The starting design was a nanobody modelled against an antibiotic biosynthesis monooxygenase from Paracoccaceae. Every structure and outcome here reflects a prediction model's view of the interface, not a laboratory measurement.

Target sequence: MRTVTLSGFLIARSLEEADRIAALLPAHAASTRAEPGCLSFEVWRSQADPVRFAVREVFADRAAFDRHQEALAASPWGRATSGVPRDYRITEGLAPAVLRGPVRPRERE

Starting design: QLQLVESGGGLVQAGGSLRLSCTASGSSIKMGWFRQGPGKEREFVASISWSGGSTYYVDSVKGRFTISRDNAKNTLYLQMNSLKSEDTAVYYCAALTVRGGISEWHWGKGTRVTVSS

Folding the sequences together gives this model.
């Protein structure tokens, strides 16, 4: 079974929107990390550009990822971020860095 | 400090069973089992929530493996039935903790399981 990795950026449309998203993030992170099929969940707000949130998530397989995406639709986080632009990349079958320790998502190359 | 000690590995014939144990010191948000076969990357096998009420299994072990915990003994188990040669691996007990907003898996040293045909 291949792991599923999502990485990239969530880009709030204003600082006010970014502040609202940031306020919801601790509860969302706790809930996501508690999902049995979630291997890693990290979201970091950029200090250099505070509307940007770097995201890296790793799930045990596609089914675990799909269940997470379904749960998002009904969550406060999902509602608050539904119109927020995203620049995400999803990959499968890579050896996840999470198995060697936490990995902070890159903010910009 | 969180410490994880696995036991119960060994040599078993295909179709047989083994029960792995992991004693844990400290608390975590969930625990699980990973395995690493010869020449392969480490892979997730199963997880269980801290409360014991929510489990997840990869498809290759569903119906054959059961993860459980005994809160009184602070022990995590993996019951492995109907073992196949593909299950040959070092099995690692793992625990996920969060500190300062950062999550981190902690690992045991592993216990070897060899399934012979």
């Amino acid at each position: 079974m291949r792991t599923v990795t999502l990485s990239g950026f969530l880009i709030a449309r204003s600082l006010e929107e970014a502040d609202r998203i940031a306020a919801l993030l601790p509860a969302h992170a706790a809930s996501t990390r508690a999902e049995p099929g979630c291997l890693s969940f990290e979201v970091w707000r950029s200090q250099a550009d505070p509307v940007r949130f770097a995201v890296r998530e790793v799930f045990a397989d596609r089914a675990a990822f799909d269940r997470h995406q379904e749960a998002l639709a009904a969550s406060p986080w999902g509602r608050a971020t539904s119109g927020v632009p995203r620049d995400y990349r999803i990959t499968e079958g890579l050896a996840p860095a999470v198995l060697r320790g936490p990995v902070r998502p890159r903010e910009r190359e | 400090q969180l410490q994880l000690v696995e036991s119960g590995g060994g040599l078993v014939q295909a179709g047989g069973s083994l029960r792995l144990s992991c004693t844990a010191s400290g608390s975590s948000i969930k625990m699980g089992w990973f395995r690493q076969g010869p020449g392969k990357e480490r892979e997730f096998v199963a997880s269980i929530s801290w409360s014991g009420g929510s489990t997840y299994y990869v498809d290759s072990v569903k119906g054959r493996f059961t993860i459980s915990r005994d809160n009184a003994k602070n022990t995590l188990y993996l019951q492995m039935n109907s073992l196949k040669s593909e299950d040959t691996a070092v099995y690692y007990c793992a625990a996920l903790t969060v500190r300062g907003g950062i999550s981190e898996w902690h690992w045991g040293k592993g216990t070897r399981v060899t399934v012979s045909s």

Residues are numbered sequentially along each chain, without an antibody numbering scheme. The nanobody sat over the target's E35–C38 loop. Binder K30 hydrogen-bonded to the backbone of target R33, E35 and C38, while binder S47, S54 and Y56 gathered around target P36. Binder F44 and W105 lay against target L39, and binder S103 met target R33 and E42. This design was the first running best.

Trial 1 combined T55F and S103D. Put simply, the binder was predicted to stick about as tightly as before, so neither edit was kept. Position 55 only grazed target P36 with either side chain. D103 gained a salt bridge to target R33 and hydrogen bonds to target S40 and the F41 backbone, but brought its negative charge near target E42. Attraction and repulsion may have cancelled.

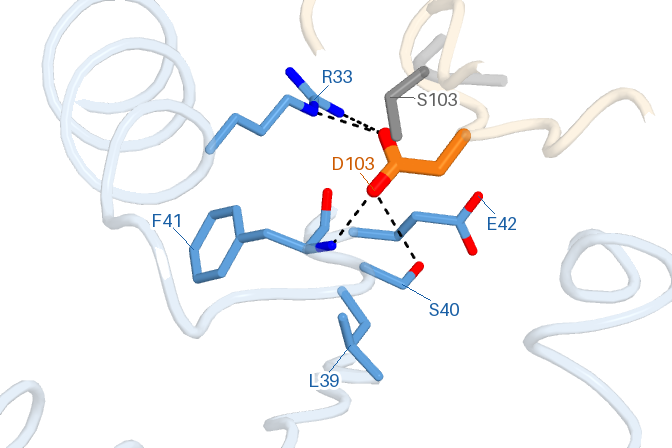
S103D beside target R33, S40, F41 and E42, with the old side chain gray, the new one orange and target residues blue. Each close-up shows one of several predicted models, with close polar atoms joined by dashes; only those that persist from model to model count as bonds in the text.

Trial 2 gave the binder K30M, and its predicted binding fell far below that of the running best. Lysine's ammonium group can donate hydrogen bonds to backbone carbonyls, such as those of target R33, E35 and C38. Methionine has similar reach but no donor, which may explain why the variant could not be placed reliably.

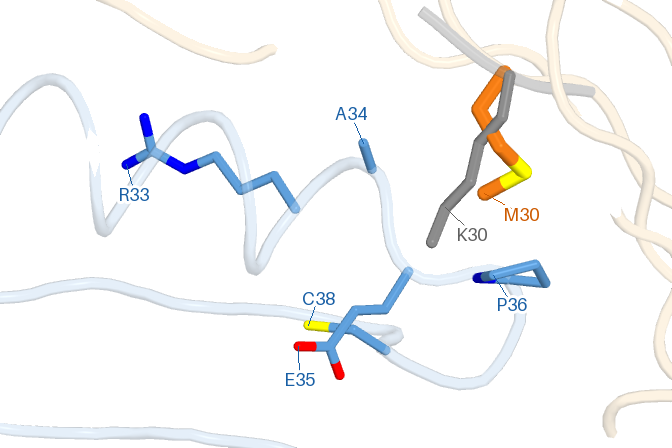
K30M overlaid on the earlier pose, near target R33, E35 and C38.

Trial 3 set K30F against the running best, and the predicted advantage went heavily to the running best. No dependable binding arrangement emerged. A rigid, nonpolar ring presumably had little to offer the polar target backbone that lysine had engaged.

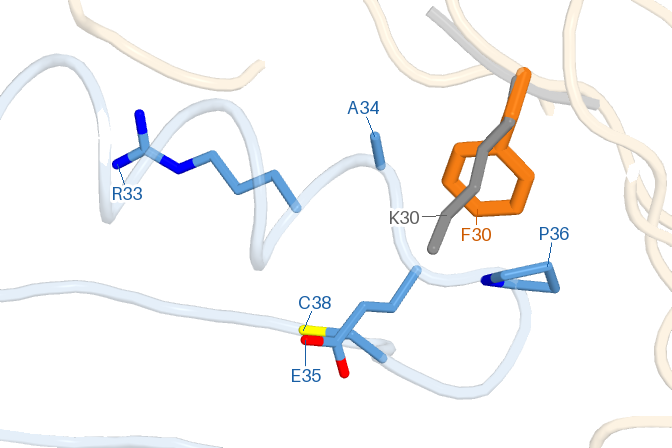
K30F overlaid on the earlier pose, near target R33, E35 and C38.

Trial 4 paired S47F with T55M. Against the running best, this variant lost badly on predicted affinity, and its position was uncertain. S47 had nestled against target P36 and hydrogen-bonded to its backbone, whereas T55 had only brushed that proline. Phenylalanine would remove the bond and might crowd the loop, although neither edit was tested alone.

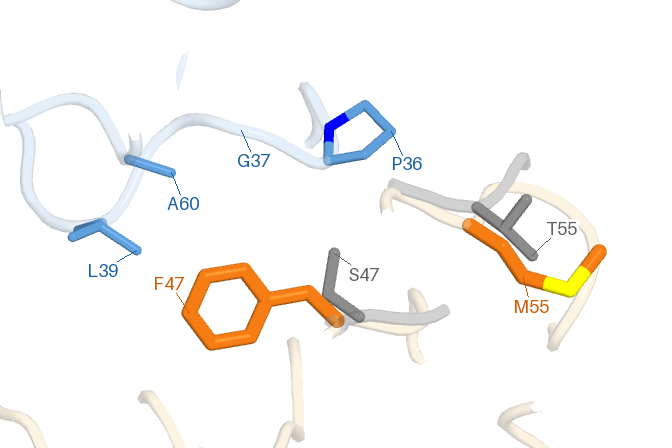
S47F and T55M with target P36, G37, L39 and A60.

Trial 5 introduced K30W. From what the model said, it likely diminished binding greatly, and no convincing complex formed. Tryptophan does carry a hydrogen-bond donor, but a neutral NH fixed in a bulky ring seemed a poor substitute for lysine's flexible, charged tip.

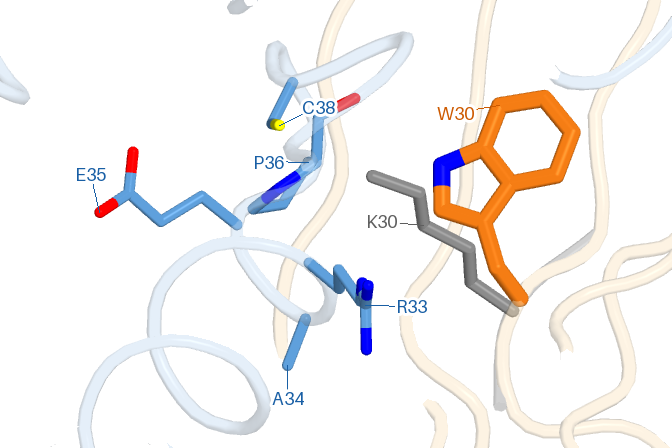
K30W overlaid on the earlier pose, near target R33, E35, P36 and C38.

Trial 6 combined I29Y and S103T. In plain terms, the binder was expected to stick less tightly. Both original residues had rested against target R33, and S103 had also hydrogen-bonded to target E42. Without a trustworthy pose for the variant, the contacts could not explain the loss or assign it to either edit.

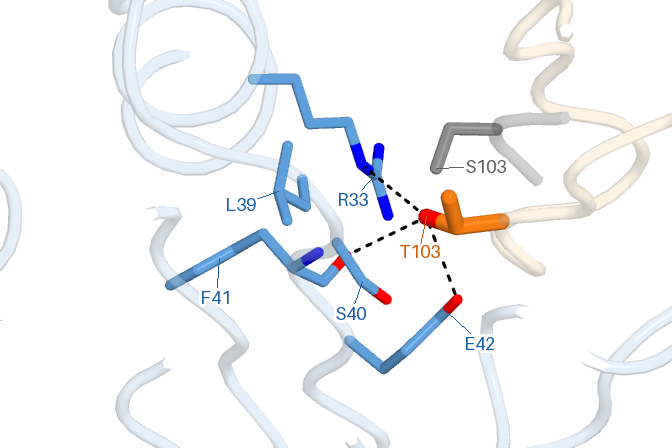
S103T with target R33, L39, S40, F41 and E42.

In trial 7 the binder carried Y56N and greatly underperformed the running best in modelled binding. Y56 had spread across target P36, G37, A60, D61, A64 and R67, hydrogen-bonding to D61 and the A64 backbone. Asparagine is polar too, but was probably too short to cover that surface, and the variant's placement was unresolved.

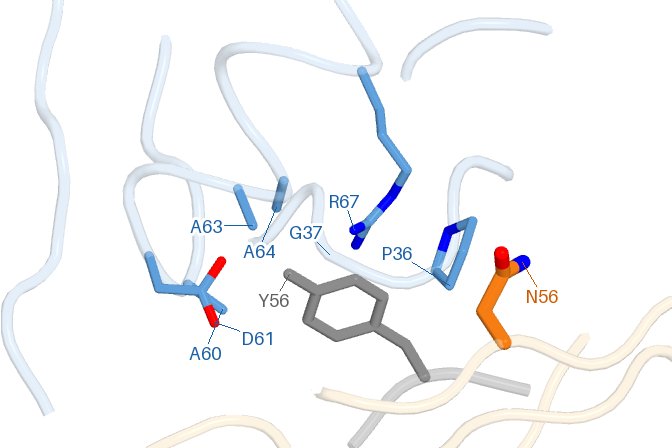
Y56N with target P36, G37, A60, D61, A64 and R67.

Trial 8 compared K30M plus S54K with the running best, and the prediction strongly favored the running best. The variant found no clear seat on the target. S54 had lain against target P36, and a lysine there evidently did not make up for the one removed. Since K30M had already fared badly alone, the effect of S54K remained unknown.

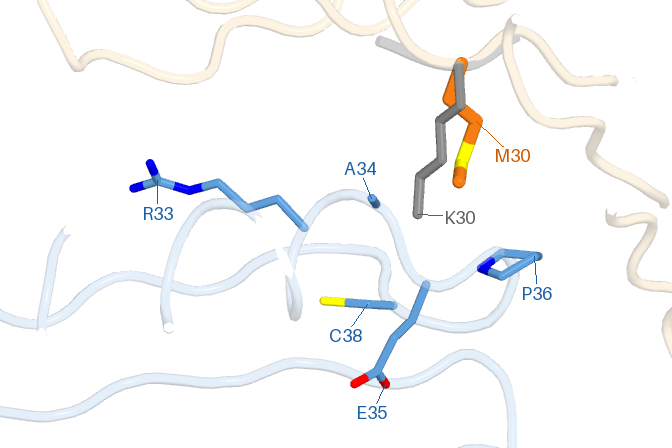
K30M overlaid on the earlier pose, near target R33, A34, E35, P36 and C38.

Trial 9 made Y56W and L96D. Against the running best, the variant lost by a wide margin on computed affinity and had no reliable pose. Tryptophan kept an aromatic surface but changed its shape and gave up tyrosine's hydroxyl, the likely partner of target D61. L96 had only skimmed target R33, yet a charge there could be costly if partly buried. Either edit might have been responsible.

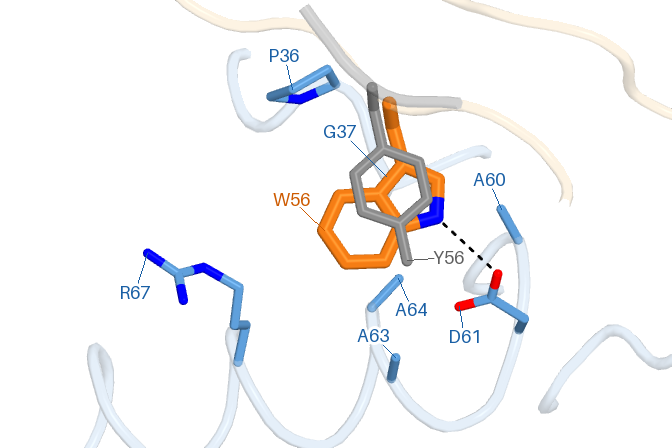
Y56W with target P36, G37, A60, D61, A64 and R67.

Trial 10 tested S47P, which according to the model likely weakened binding severely. The docking became uncertain. Proline lacks the hydroxyl with which serine could bond to the backbone of target P36, and its ring may also have distorted the binder's own strand.

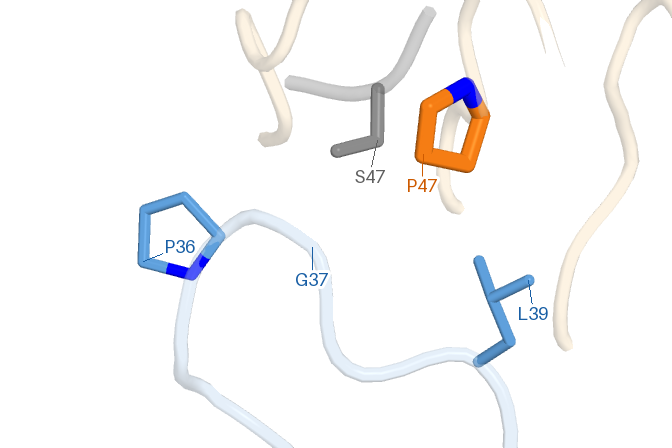
S47P with target P36, G37 and L39.

Trial 11 combined S49N and S103T. Put simply, the binder was predicted to stick more tightly, and both edits were carried into the new running best. S49 had made no consistent contact, but the longer N49 hydrogen-bonded to the backbone of target A34. T103 preserved serine's contacts with target R33 and E42 and added a hydrogen bond to target S40.

Elsewhere, binder K30 gained a bond to the target P36 backbone and binder V98 settled against target R33. The added bonds plausibly outweighed binder D59 approaching the like-charged target D61 and binder E41 leaving target A95. This comparison alone could not divide the credit between the edits.

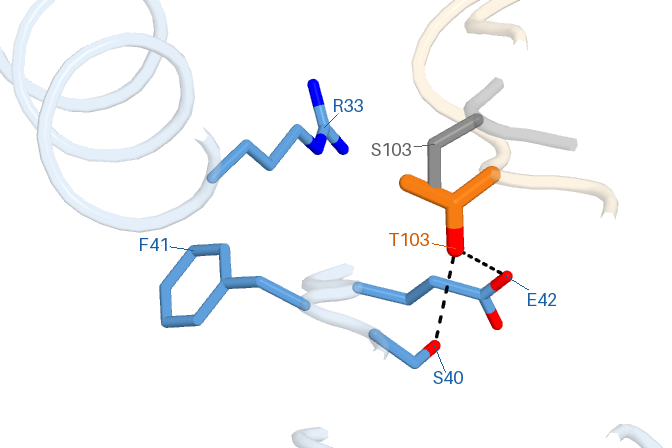
S103T with target R33, S40, F41 and E42.

In trial 12 the binder carried S47D and Y56T, and it trailed the new running best by far in predicted binding. Its placement was doubtful. Aspartate normally cannot donate the hydrogen bond that serine had offered the target P36 backbone, and threonine could hardly span target P36 to A64 as tyrosine had. Both losses may have mattered.

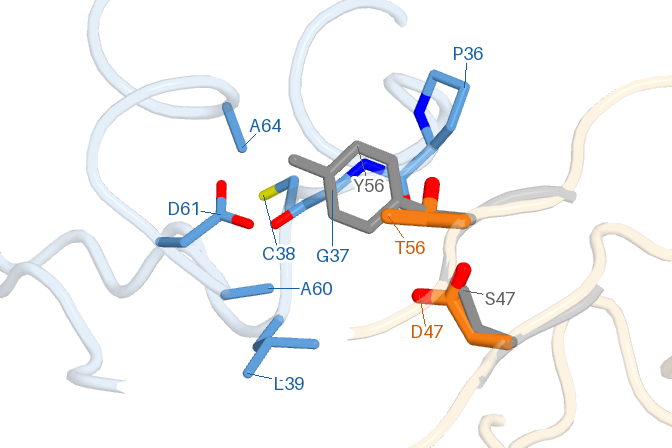
Y56T and S47D overlaid on the earlier pose, near target P36, G37, A60, D61 and A64.

Trial 13 weighed Y56L plus I102H against the running best, which held a large predicted advantage. The variant yielded no credible pose. I102 had only light contact with target R33, E42 and W44, while leucine at 56 lacked tyrosine's flat ring and hydroxyl. That made Y56L the likelier cause, without clearing I102H.

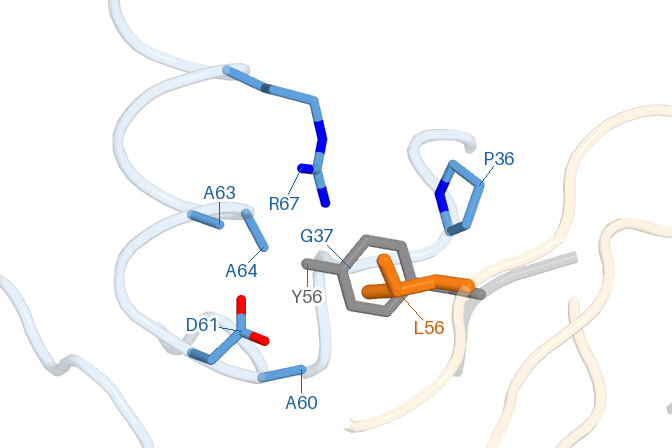
Y56L with target P36, G37, A60, D61 and A64.

Trial 14 made W105A. Against the running best, the variant lost heavily on expected affinity. W105 had covered target L39 and L99 and hydrogen-bonded to the L39 backbone. A methyl group probably left that hydrophobic patch uncovered, and the model could not settle on a complex.

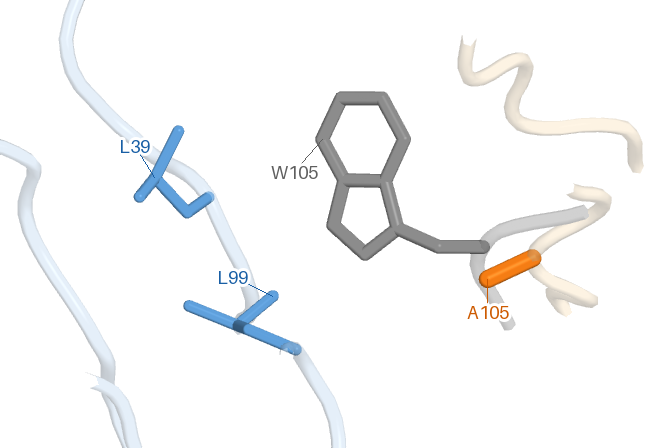
W105A overlaid on the earlier pose, near target L39 and L99.

Trial 15 combined the reversion N49S with T103Q. By the model's account, this likely reduced binding sharply. S49 lost the bond to the target A34 backbone. Q103 reached the target F41 backbone and leaned on target E42, but gave up threonine's bonds to target S40 and E42. The pose shifted, bringing binder I102 against target P102, while binder K30 lost its bond to target P36 and binder G101 its bond to target R33. The new contacts apparently could not replace the old network.

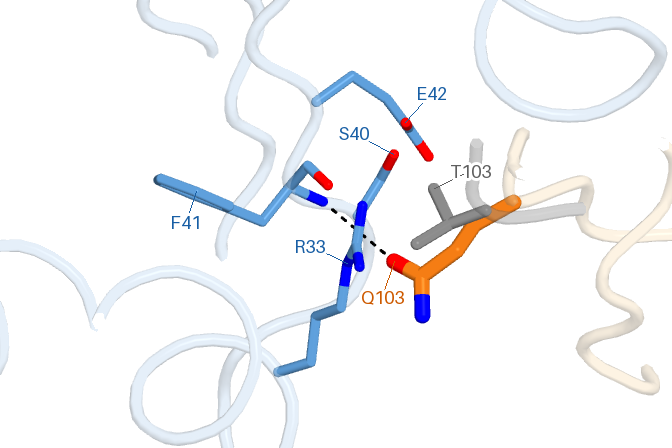
T103Q with target R33, S40, F41 and E42.

Trial 16 introduced Y56R. In short, the binder was predicted to hold on far less tightly. Arginine might seem a natural partner for target D61, but no well-defined pose supported that pairing. As with the other replacements at 56, the surface around target P36, A60 and A64 appeared to prefer tyrosine's shape.

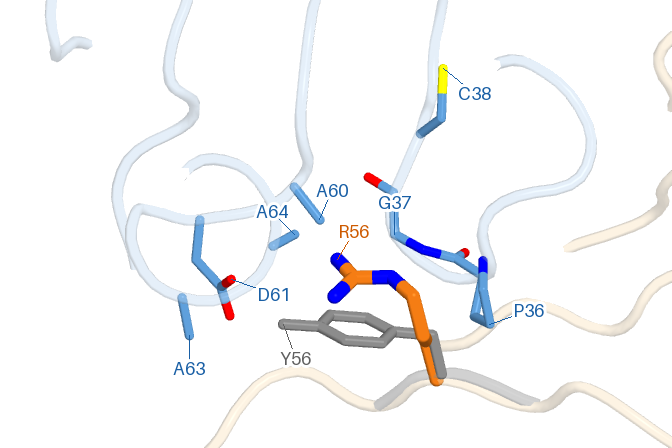
Y56R overlaid on the earlier pose, near target P36, A60, D61 and A64.

In trial 17 the binder carried I29Y and far outperformed the running best in predicted binding, so the edit was kept. I29 had by then only grazed target R33. Y29 lay against that arginine and hydrogen-bonded to the target L39 backbone, suggesting that both ring and hydroxyl were useful. As the pose shifted, binder F34 met target L39 and L94, and binder E41 formed a salt bridge with target R2. Binder G101 lost its bond to target R33, and binder T103 lost its packing there and its side-chain bond to target E42.

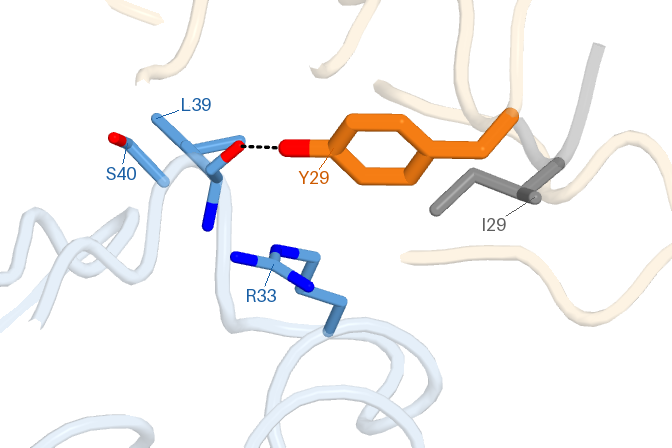
I29Y with target R33, L39 and S40.

The overall best design carried I29Y, S49N and S103T. It was predicted to bind far better than the start, with a confidently modelled interface.

Final design: QLQLVESGGGLVQAGGSLRLSCTASGSSYKMGWFRQGPGKEREFVASINWSGGSTYYVDSVKGRFTISRDNAKNTLYLQMNSLKSEDTAVYYCAALTVRGGITEWHWGKGTRVTVSS

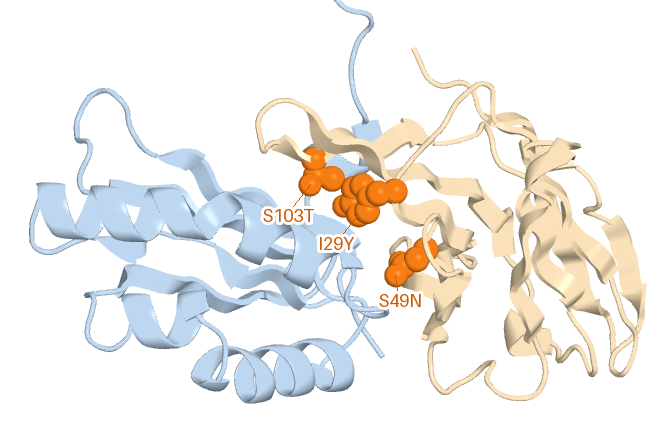
The whole final complex, with the target pale blue, the binder pale orange and the side chains from I29Y, S49N and S103T as orange spheres.

For this target, the predictions favored hydrogen bonds to the exposed backbone from R33 to L39, surrounded by aromatic packing. On the binder, that meant lysine at 30, a small serine at 47, asparagine at 49 and tyrosine at 29, with threonine at 103 beside target S40 and E42. Context mattered: the losing trial 6 variant differed from the final design only at 49, so Y29 and T103 together appeared to need N49.

The predictions also favored tyrosine at 56 across target P36, A60 and D61, and tryptophan at 105 over target L39, which binder F34 and F44 also covered. They argued against nonpolar or aromatic residues at 30, proline at 47, shrinking 105 to alanine, and every replacement tried at 56. With less certainty, because those edits came in pairs, they also disfavored bulk or negative charge at 47 and glutamine at 103.